Interviewer: The target is the bacterial UPF0223 protein lmo1058: MEYSYPLNPDWTTEEMTIVVQFLEAIERAYEKGIDTLELKEKYRAFKQVVPAKGEEKRIGIDFEKASGYSAYKVMQLVKNATTSKIKMQP

The starting nanobody is: EVQLVESGGGLVQPGRSLTLSCAASGFSISGNWVGWYRQAPGKQRELVAAIVGRYIYYADSVKGRFTISRDNAKNSIYLQMNSLRPEDTALYYCAAYVYATKTEYWGQGTQVTVSS

Computed backbone of the complex, before any changes:
Amino acid sequence: MEYSYPLNPDWTTEEMTIVVQFLEAIERAYEKGIDTLELKEKYRAFKQVVPAKGEEKRIGIDFEKASGYSAYKVMQLVKNATTSKIKMQP
Amino acid sequence: EVQLVESGGGLVQPGRSLTLSCAASGFSISGNWVGWYRQAPGKQRELVAAIVGRYIYYADSVKGRFTISRDNAKNSIYLQMNSLRPEDTALYYCAAYVYATKTEYWGQGTQVTVSS
């Protein structure tokens, strides 16, 4: 399924790619599961592009509206994770 | 060698349609950022549309009129431009960002001119 949602046009192509790679990591957490360390690394890169909490929240809300997946819930699970893999329930 | 080759530009009347094509070689478009920029004389280059993974971006000025697509088998991307307006007149560039090499590539551009 393709998503049409607003990426920031002021981002460089590298920055857009980093943001999308994080969003795809959230998708994997819901769909097949993702390695906890990989997800943390994707989030760290994402935070370099989107350091402001307000912008991060807006991106997550827009992504959830488009995909049904909550980046917020995934990152809350990661914060408390004791397992090597993150898999969200449908 | 990486190449992006645009085609499909031309002179058209307002309200008409054009399809731009971009053939990529030397890398796979699948999994990489690909998109279209445009630059009108005296203006800053602006991103028109992009695909990265399953995510598609459109500039507000073209939403509902332009459609970006890709054909991974032909390693090509397209821009369908409908309901063209004089303000769409610009040199249109195909661009890609190849993540594995962290390198951005550009085509030479194809001119689109919309006038009566």

Designer: All structures and changes in binding here come from computation, not measurement.

Interviewer: Numbering each chain sequentially, what does binder Val52 to Phe do?

Designer: Val52, in CDR2, rests against target Val20. The variant is expected to be a weaker binder than the starting design, our template. It cannot be placed reliably on the target; perhaps the ring is too bulky here.

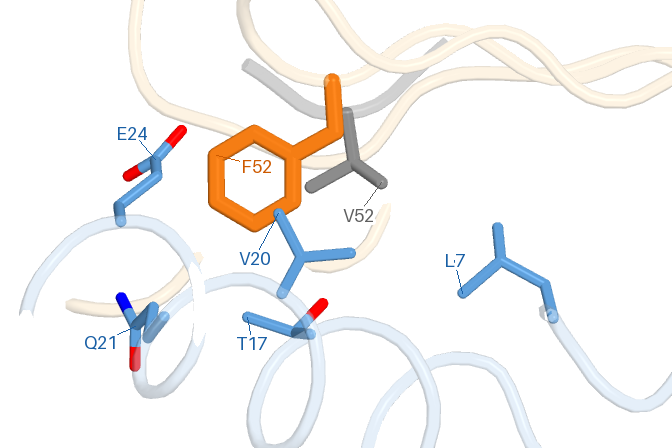
Val52 to Phe, with the old side chain gray, the new one orange, and target residues including Leu7 and Val20 blue. Throughout, dashed lines are the polar contacts of just the one model drawn; only those that persist from model to model count as bonds in the text.

Interviewer: And Tyr55 to Phe, also in CDR2?

Designer: Tyr55 sits among target Tyr3, Tyr5, Val20, Leu23 and Phe63, and hydrogen-bonds to Glu27. A stronger binder is expected, and this becomes the template. Phe loses target Glu27 but keeps the other partners, suggesting that this largely hydrophobic pocket prefers a ring without a hydroxyl.

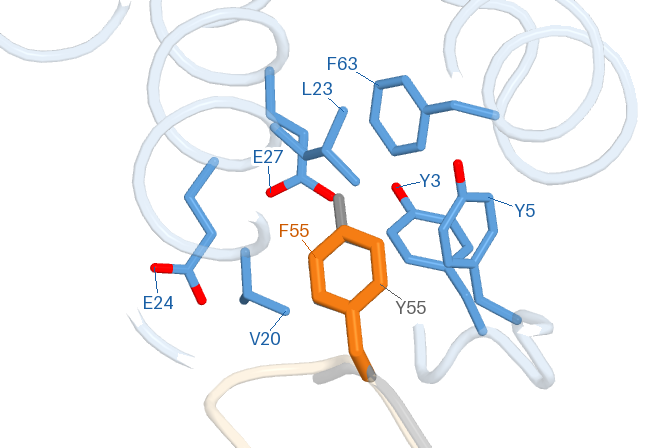
Tyr55 to Phe among target Tyr3, Tyr5, Val20, Leu23, Glu27 and Phe63.

Interviewer: What about Val52 to Gly?

Designer: That removes the side chain touching target Val20, and is expected to give a much weaker binder. Gly makes no lasting contact, and the interface shifts: binder Trp33 trades target Thr13 for Leu7 and Val20, while binder Ile56 loses a backbone bond to target Tyr5. With Phe also unfavorable, Val seems about the size that fits.

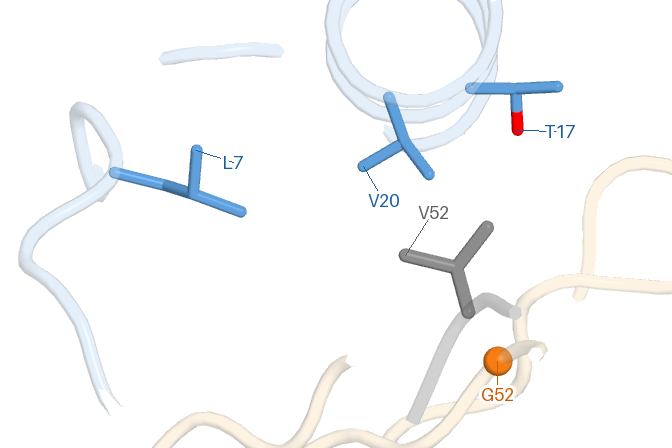
Val52 to Gly near target Leu7, Thr17 and Val20.

Interviewer: Suppose Trp33 to Gly, Ile56 to Val and Lys102 to Asn come together.

Designer: Trp33 in CDR1 contacts target Thr13 and Met16. Ile56 in CDR2 touches target Glu2 and pairs its backbone with Tyr3 and Tyr5, while Lys102 in CDR3 grazes target Glu14. The combination is expected to be a far weaker binder. No dependable complex emerges. Losing the large Trp ring may matter, but its effect isn't isolated.

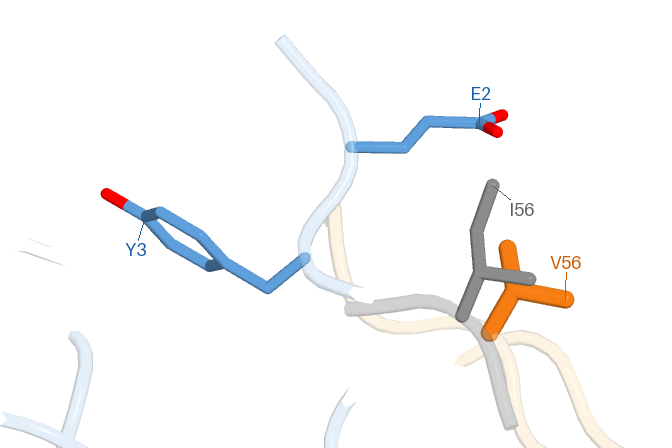
Ile56 to Val beside target Glu2 and Tyr3.

Interviewer: How about Arg54 to Asn, Phe55 to Ser and Tyr97 to Asn?

Designer: Arg54 in CDR2 touches target Met1 and Tyr3 and forms salt bridges with Glu27 and Glu31. Phe55 fills the hydrophobic pocket, and Tyr97 in CDR3 meets target Thr13 and Glu14. The expectation is a much weaker binder. Its placement is uncertain, but three smaller polar side chains plausibly sacrifice both packing and charge pairing.

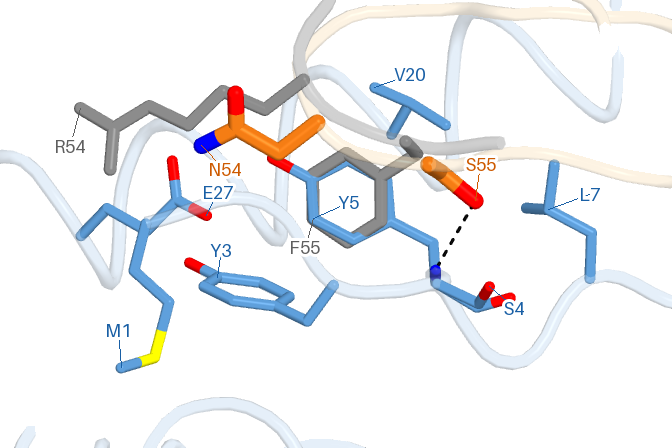
Phe55 to Ser and Arg54 to Asn near target Met1, Tyr3, Tyr5, Val20 and Glu27.

Interviewer: What happens with Glu104 to Arg?

Designer: Glu104 in CDR3 hydrogen-bonds to target Thr13. With Arg, the nanobody is expected to be a far weaker binder. It has no convincing bound arrangement. A carboxylate can accept a hydrogen bond from threonine, a role the longer, positive Arg probably cannot fill.

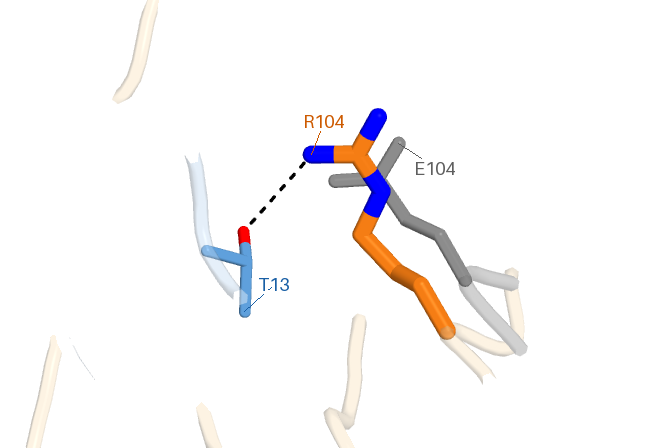
Glu104 to Arg beside target Thr13.

Interviewer: And Tyr57 to Val?

Designer: Tyr57, in CDR2, lies against target Leu7. This variant is expected to be a weaker binder. Val still reaches that leucine, but presumably covers it less fully than a ring does.

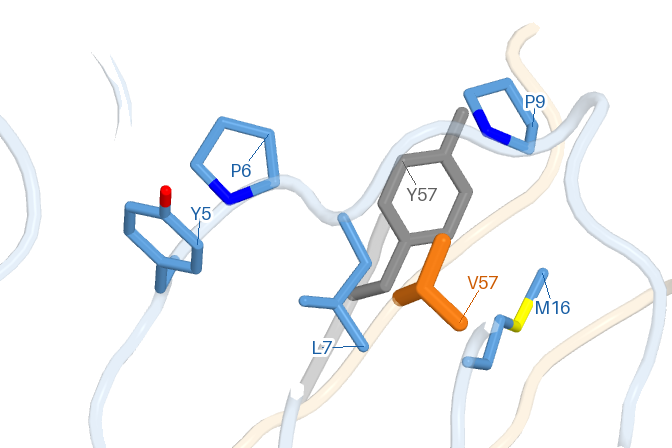
Tyr57 to Val near target Tyr5, Leu7 and Pro9.

Interviewer: What of Asn32 to Asp, Tyr99 to His and Thr101 to Ile?

Designer: Tyr99 in CDR3 touches target Gln21; Asn32 in CDR1 and Thr101 in CDR3 have no consistent partner. The result is expected to be a stronger binder, so all three enter the template. Asp32 now meets target Thr17, His99 meets target Thr17 and Ile18, and Ile101 stays uninvolved. Elsewhere, binder Lys102 gains a salt bridge to target Glu14, Tyr57 reaches target Pro9, and Arg54's backbone bonds to target Glu24. The loops may sit better along the helix, though no single replacement can take the credit.

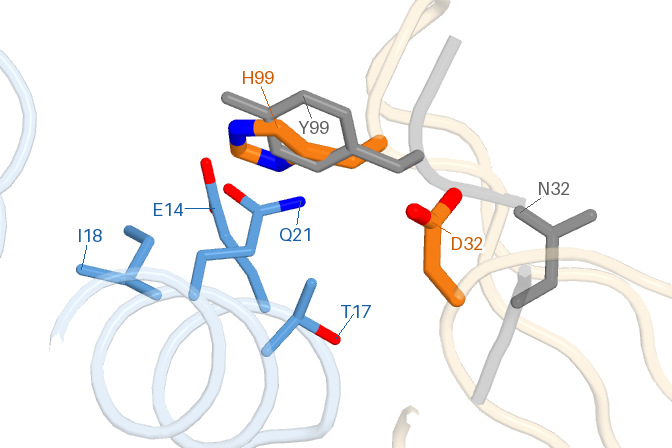
Tyr99 to His and Asn32 to Asp near target Glu14, Thr17, Ile18 and Gln21.

Interviewer: What does Ser28 to Thr do?

Designer: Ser28 in CDR1 has no stable contact with the target. The variant is expected to be a stronger binder and becomes the template. Thr has no stable contact either, and binder His99 loses target Ile18, so the contacts don't explain the gain.

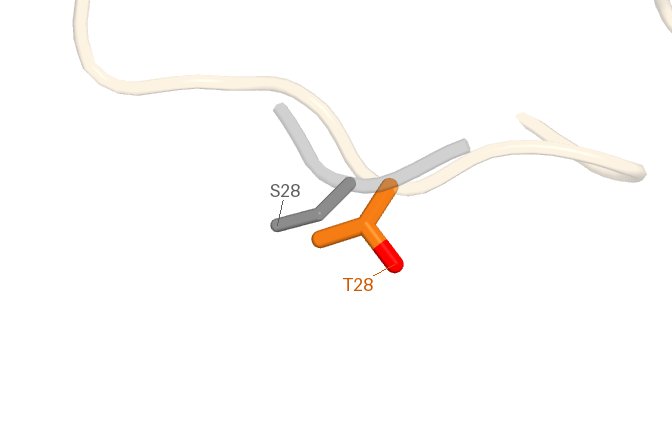
Ser28 to Thr, with no target residue close enough to draw.

Interviewer: And Arg54 to Val?

Designer: Arg54 touches target Met1, pairs with Glu27, and bonds through its backbone to target Tyr3 and Glu24. A weaker binder is expected. Val keeps both backbone bonds and leans on those two residues, but loses Met1 and the salt bridge. Arg's reach and charge likely suit this acidic patch.

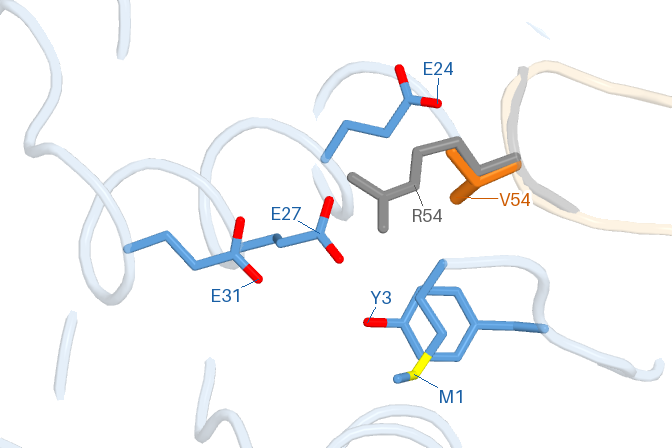
Arg54 to Val near target Met1, Tyr3, Glu24, Glu27 and Glu31.

Interviewer: How does Tyr57 to Lys fare?

Designer: The template's Tyr57 covers target Leu7 and Pro9. Lys is expected to make a much weaker binder. It hydrogen-bonds to that leucine's backbone but gives up both nonpolar contacts. Together with the Val result, this suggests a broad ring suits the site.

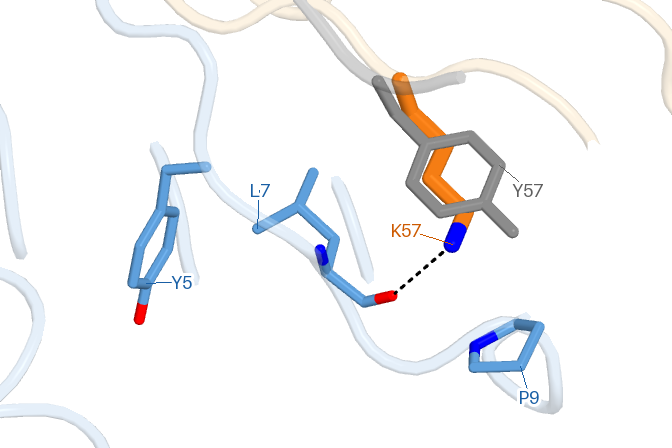
Tyr57 to Lys near target Tyr5, Leu7 and Pro9.

Interviewer: Consider Asp32 to Leu, Gly53 to Arg and Ile56 to Thr.

Designer: Asp32 touches target Thr17, Gly53 in CDR2 brushes target Val20 and Glu24, and Ile56 lies against target Glu2. This is expected to be a far weaker binder. Arg53 gains a salt bridge to target Glu24, but the Thr17 and Glu2 contacts go. Binder Val52 also loses target Leu7 and Met16, which it reaches in the template, and Arg54 loses its bond to target Glu24. CDR2 may be displaced, though the cause can't be assigned to one replacement.

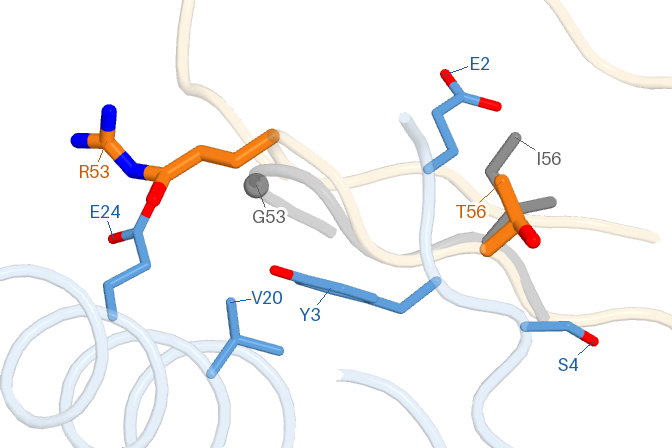
Ile56 to Thr and Gly53 to Arg near target Glu2, Tyr3, Val20 and Glu24.

Interviewer: And Asp32 to Leu with Trp33 to Tyr and Ile56 to Val?

Designer: Asp32 meets target Thr17, Trp33 target Thr13 and Met16, and Ile56 target Glu2. Again, a much weaker binder is expected. Tyr33 keeps Trp's partners, but the other two side chains lose theirs, and binder Val52 and Arg54 suffer the same losses as before. Both variants alter positions 32 and 56, making these suspects without separating them.

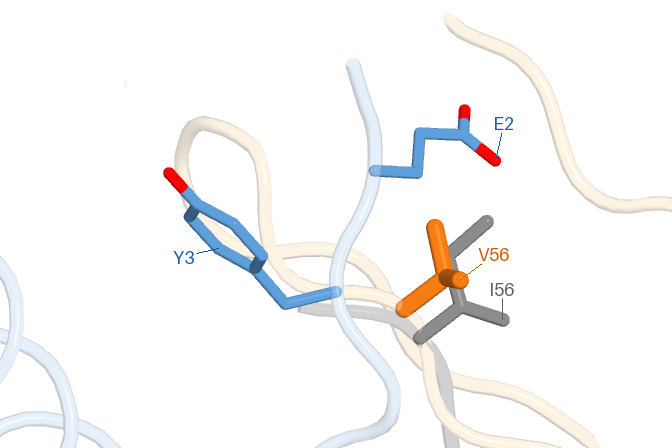
Ile56 to Val next to target Glu2 and Tyr3.

Interviewer: What about Ile56 to Tyr alone?

Designer: Besides touching target Glu2, Ile56 pairs with the backbone of target Tyr3 and Tyr5. The variant is expected to bind about equally well, so the template keeps Ile. Tyr preserves all these contacts, and backbone pairing probably leaves some freedom in the side chain.

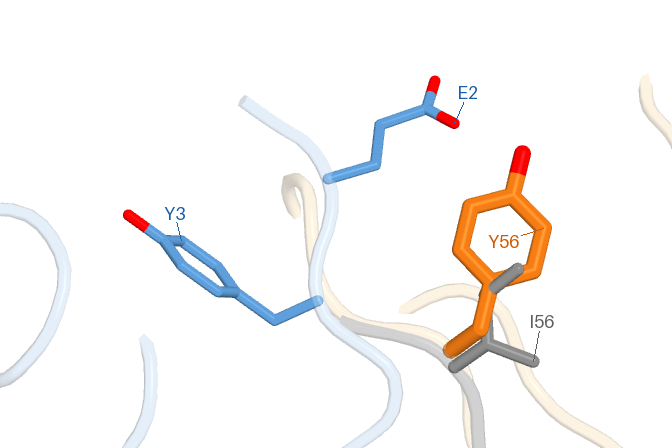
Ile56 to Tyr beside target Glu2 and Tyr3.

Interviewer: And Tyr97 to Asp?

Designer: Tyr97 spans Thr13, Glu14 and Thr17 on the target helix. With Asp, a far weaker binder is expected. It reaches only Thr13, adding a hydrogen bond, while binder Asp32 and Val52 lose contacts. Asp is probably too short, and target Glu14 may repel it.

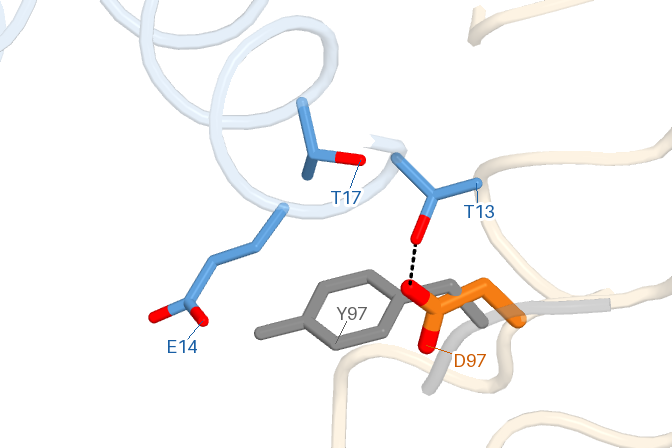
Tyr97 to Asp near target Thr13, Glu14 and Thr17.

Interviewer: What about the opposite charge, Tyr97 to Arg?

Designer: It replaces the same ring over the same helical patch, and is also expected to be a much weaker binder. Arg touches target Thr13 and forms a salt bridge with Glu14, but misses Thr17. Since neither charge helps, the ring's flat surface seems to be what counts.

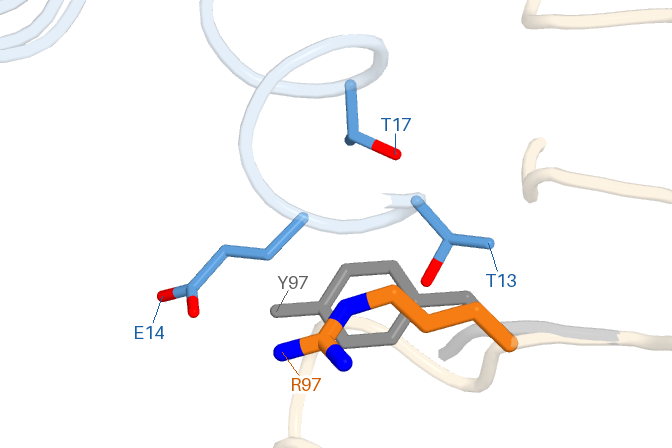
Tyr97 to Arg near target Thr13, Glu14 and Thr17.

Interviewer: Take Phe55 to Tyr, His99 to Leu and Glu104 to Arg.

Designer: Phe55 occupies the hydrophobic pocket, His99 touches target Thr17, and Glu104 bonds to target Thr13. The variant is expected to be a far weaker binder. Its contacts can't be modelled reliably. Tyr55 and Arg104 are each unfavorable in earlier comparisons and likely contribute; Leu99's effect is unknown.

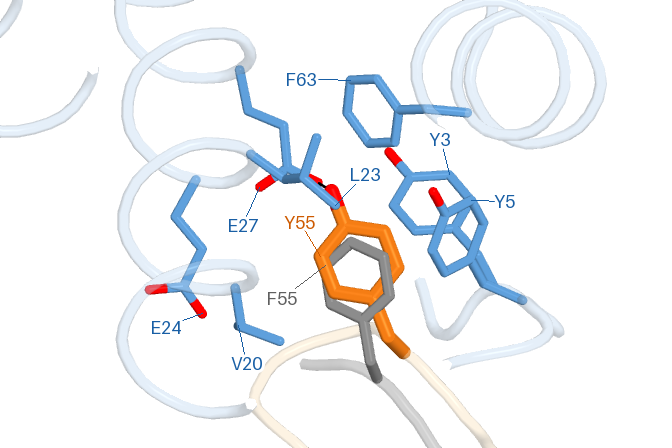
Phe55 to Tyr among target Tyr3, Tyr5, Val20, Leu23, Glu27 and Phe63.

Interviewer: And Asp32 to Met, Arg54 to Tyr and Lys102 to Tyr?

Designer: Asp32 contacts target Thr17, while Arg54 and Lys102 pair with target Glu27 and Glu14, respectively. A much weaker binder is expected. No trustworthy placement emerges, though removing two positive charges facing an acidic surface is a plausible cause.

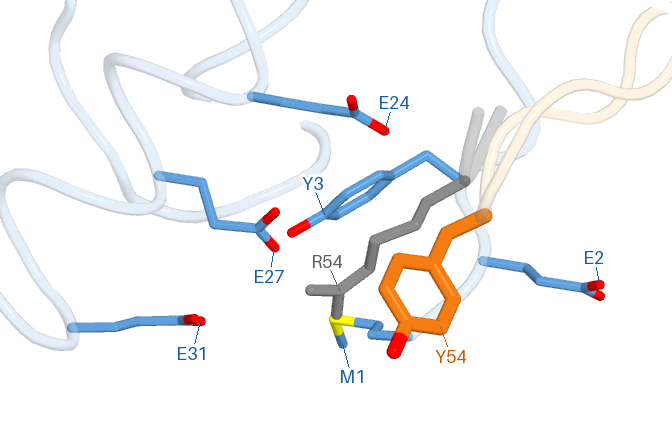
Arg54 to Tyr, laid onto the earlier design's pose, near target Met1, Tyr3, Glu24 and Glu27.

Interviewer: Which design is best overall?

Designer: The template carrying Ser28 to Thr, Asn32 to Asp, Tyr55 to Phe, Tyr99 to His and Thr101 to Ile. It is expected to be a far stronger binder than the start, with moderate confidence in its modelled interface. Its sequence is: EVQLVESGGGLVQPGRSLTLSCAASGFTISGDWVGWYRQAPGKQRELVAAIVGRFIYYADSVKGRFTISRDNAKNSIYLQMNSLRPEDTALYYCAAYVHAIKTEYWGQGTQVTVSS

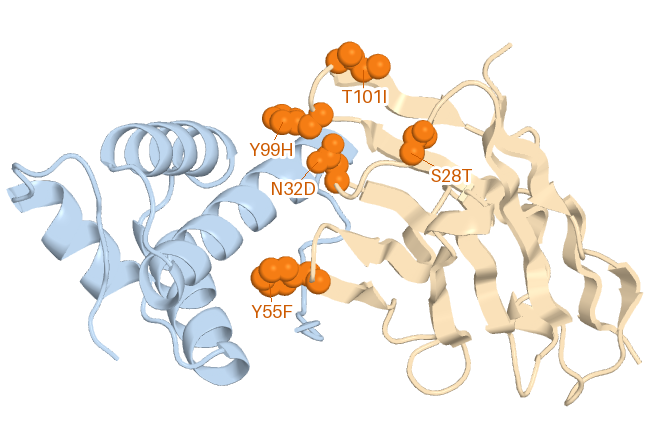
The final complex, with the target pale blue, the binder pale orange, and side chains that differ from the start as orange spheres.

Interviewer: What does this target want from a binder?

Designer: In CDR2, the predictions favor Phe55 in the hydrophobic pocket, a compact Val52 against target Val20, and an aromatic ring at 57 over target Leu7 and Pro9. They favor a long, positive Arg54 near target Glu27, and backbone pairing at 56, where Ile or Tyr serves.

Along the target helix, they favor Tyr97's ring and Glu104's hydrogen bond to target Thr13. Binder Trp33 over target Met16, Asp32 and His99 at target Thr17, and Lys102 opposite target Glu14 also belong to the preferred interface, though their evidence comes only from combined replacements.

They argue against Gly or Phe at 52, giving up the rings at 57 and 97, and reversing the charge at 104. In these variants, a new salt bridge or hydrogen bond is not predicted to make up for lost packing.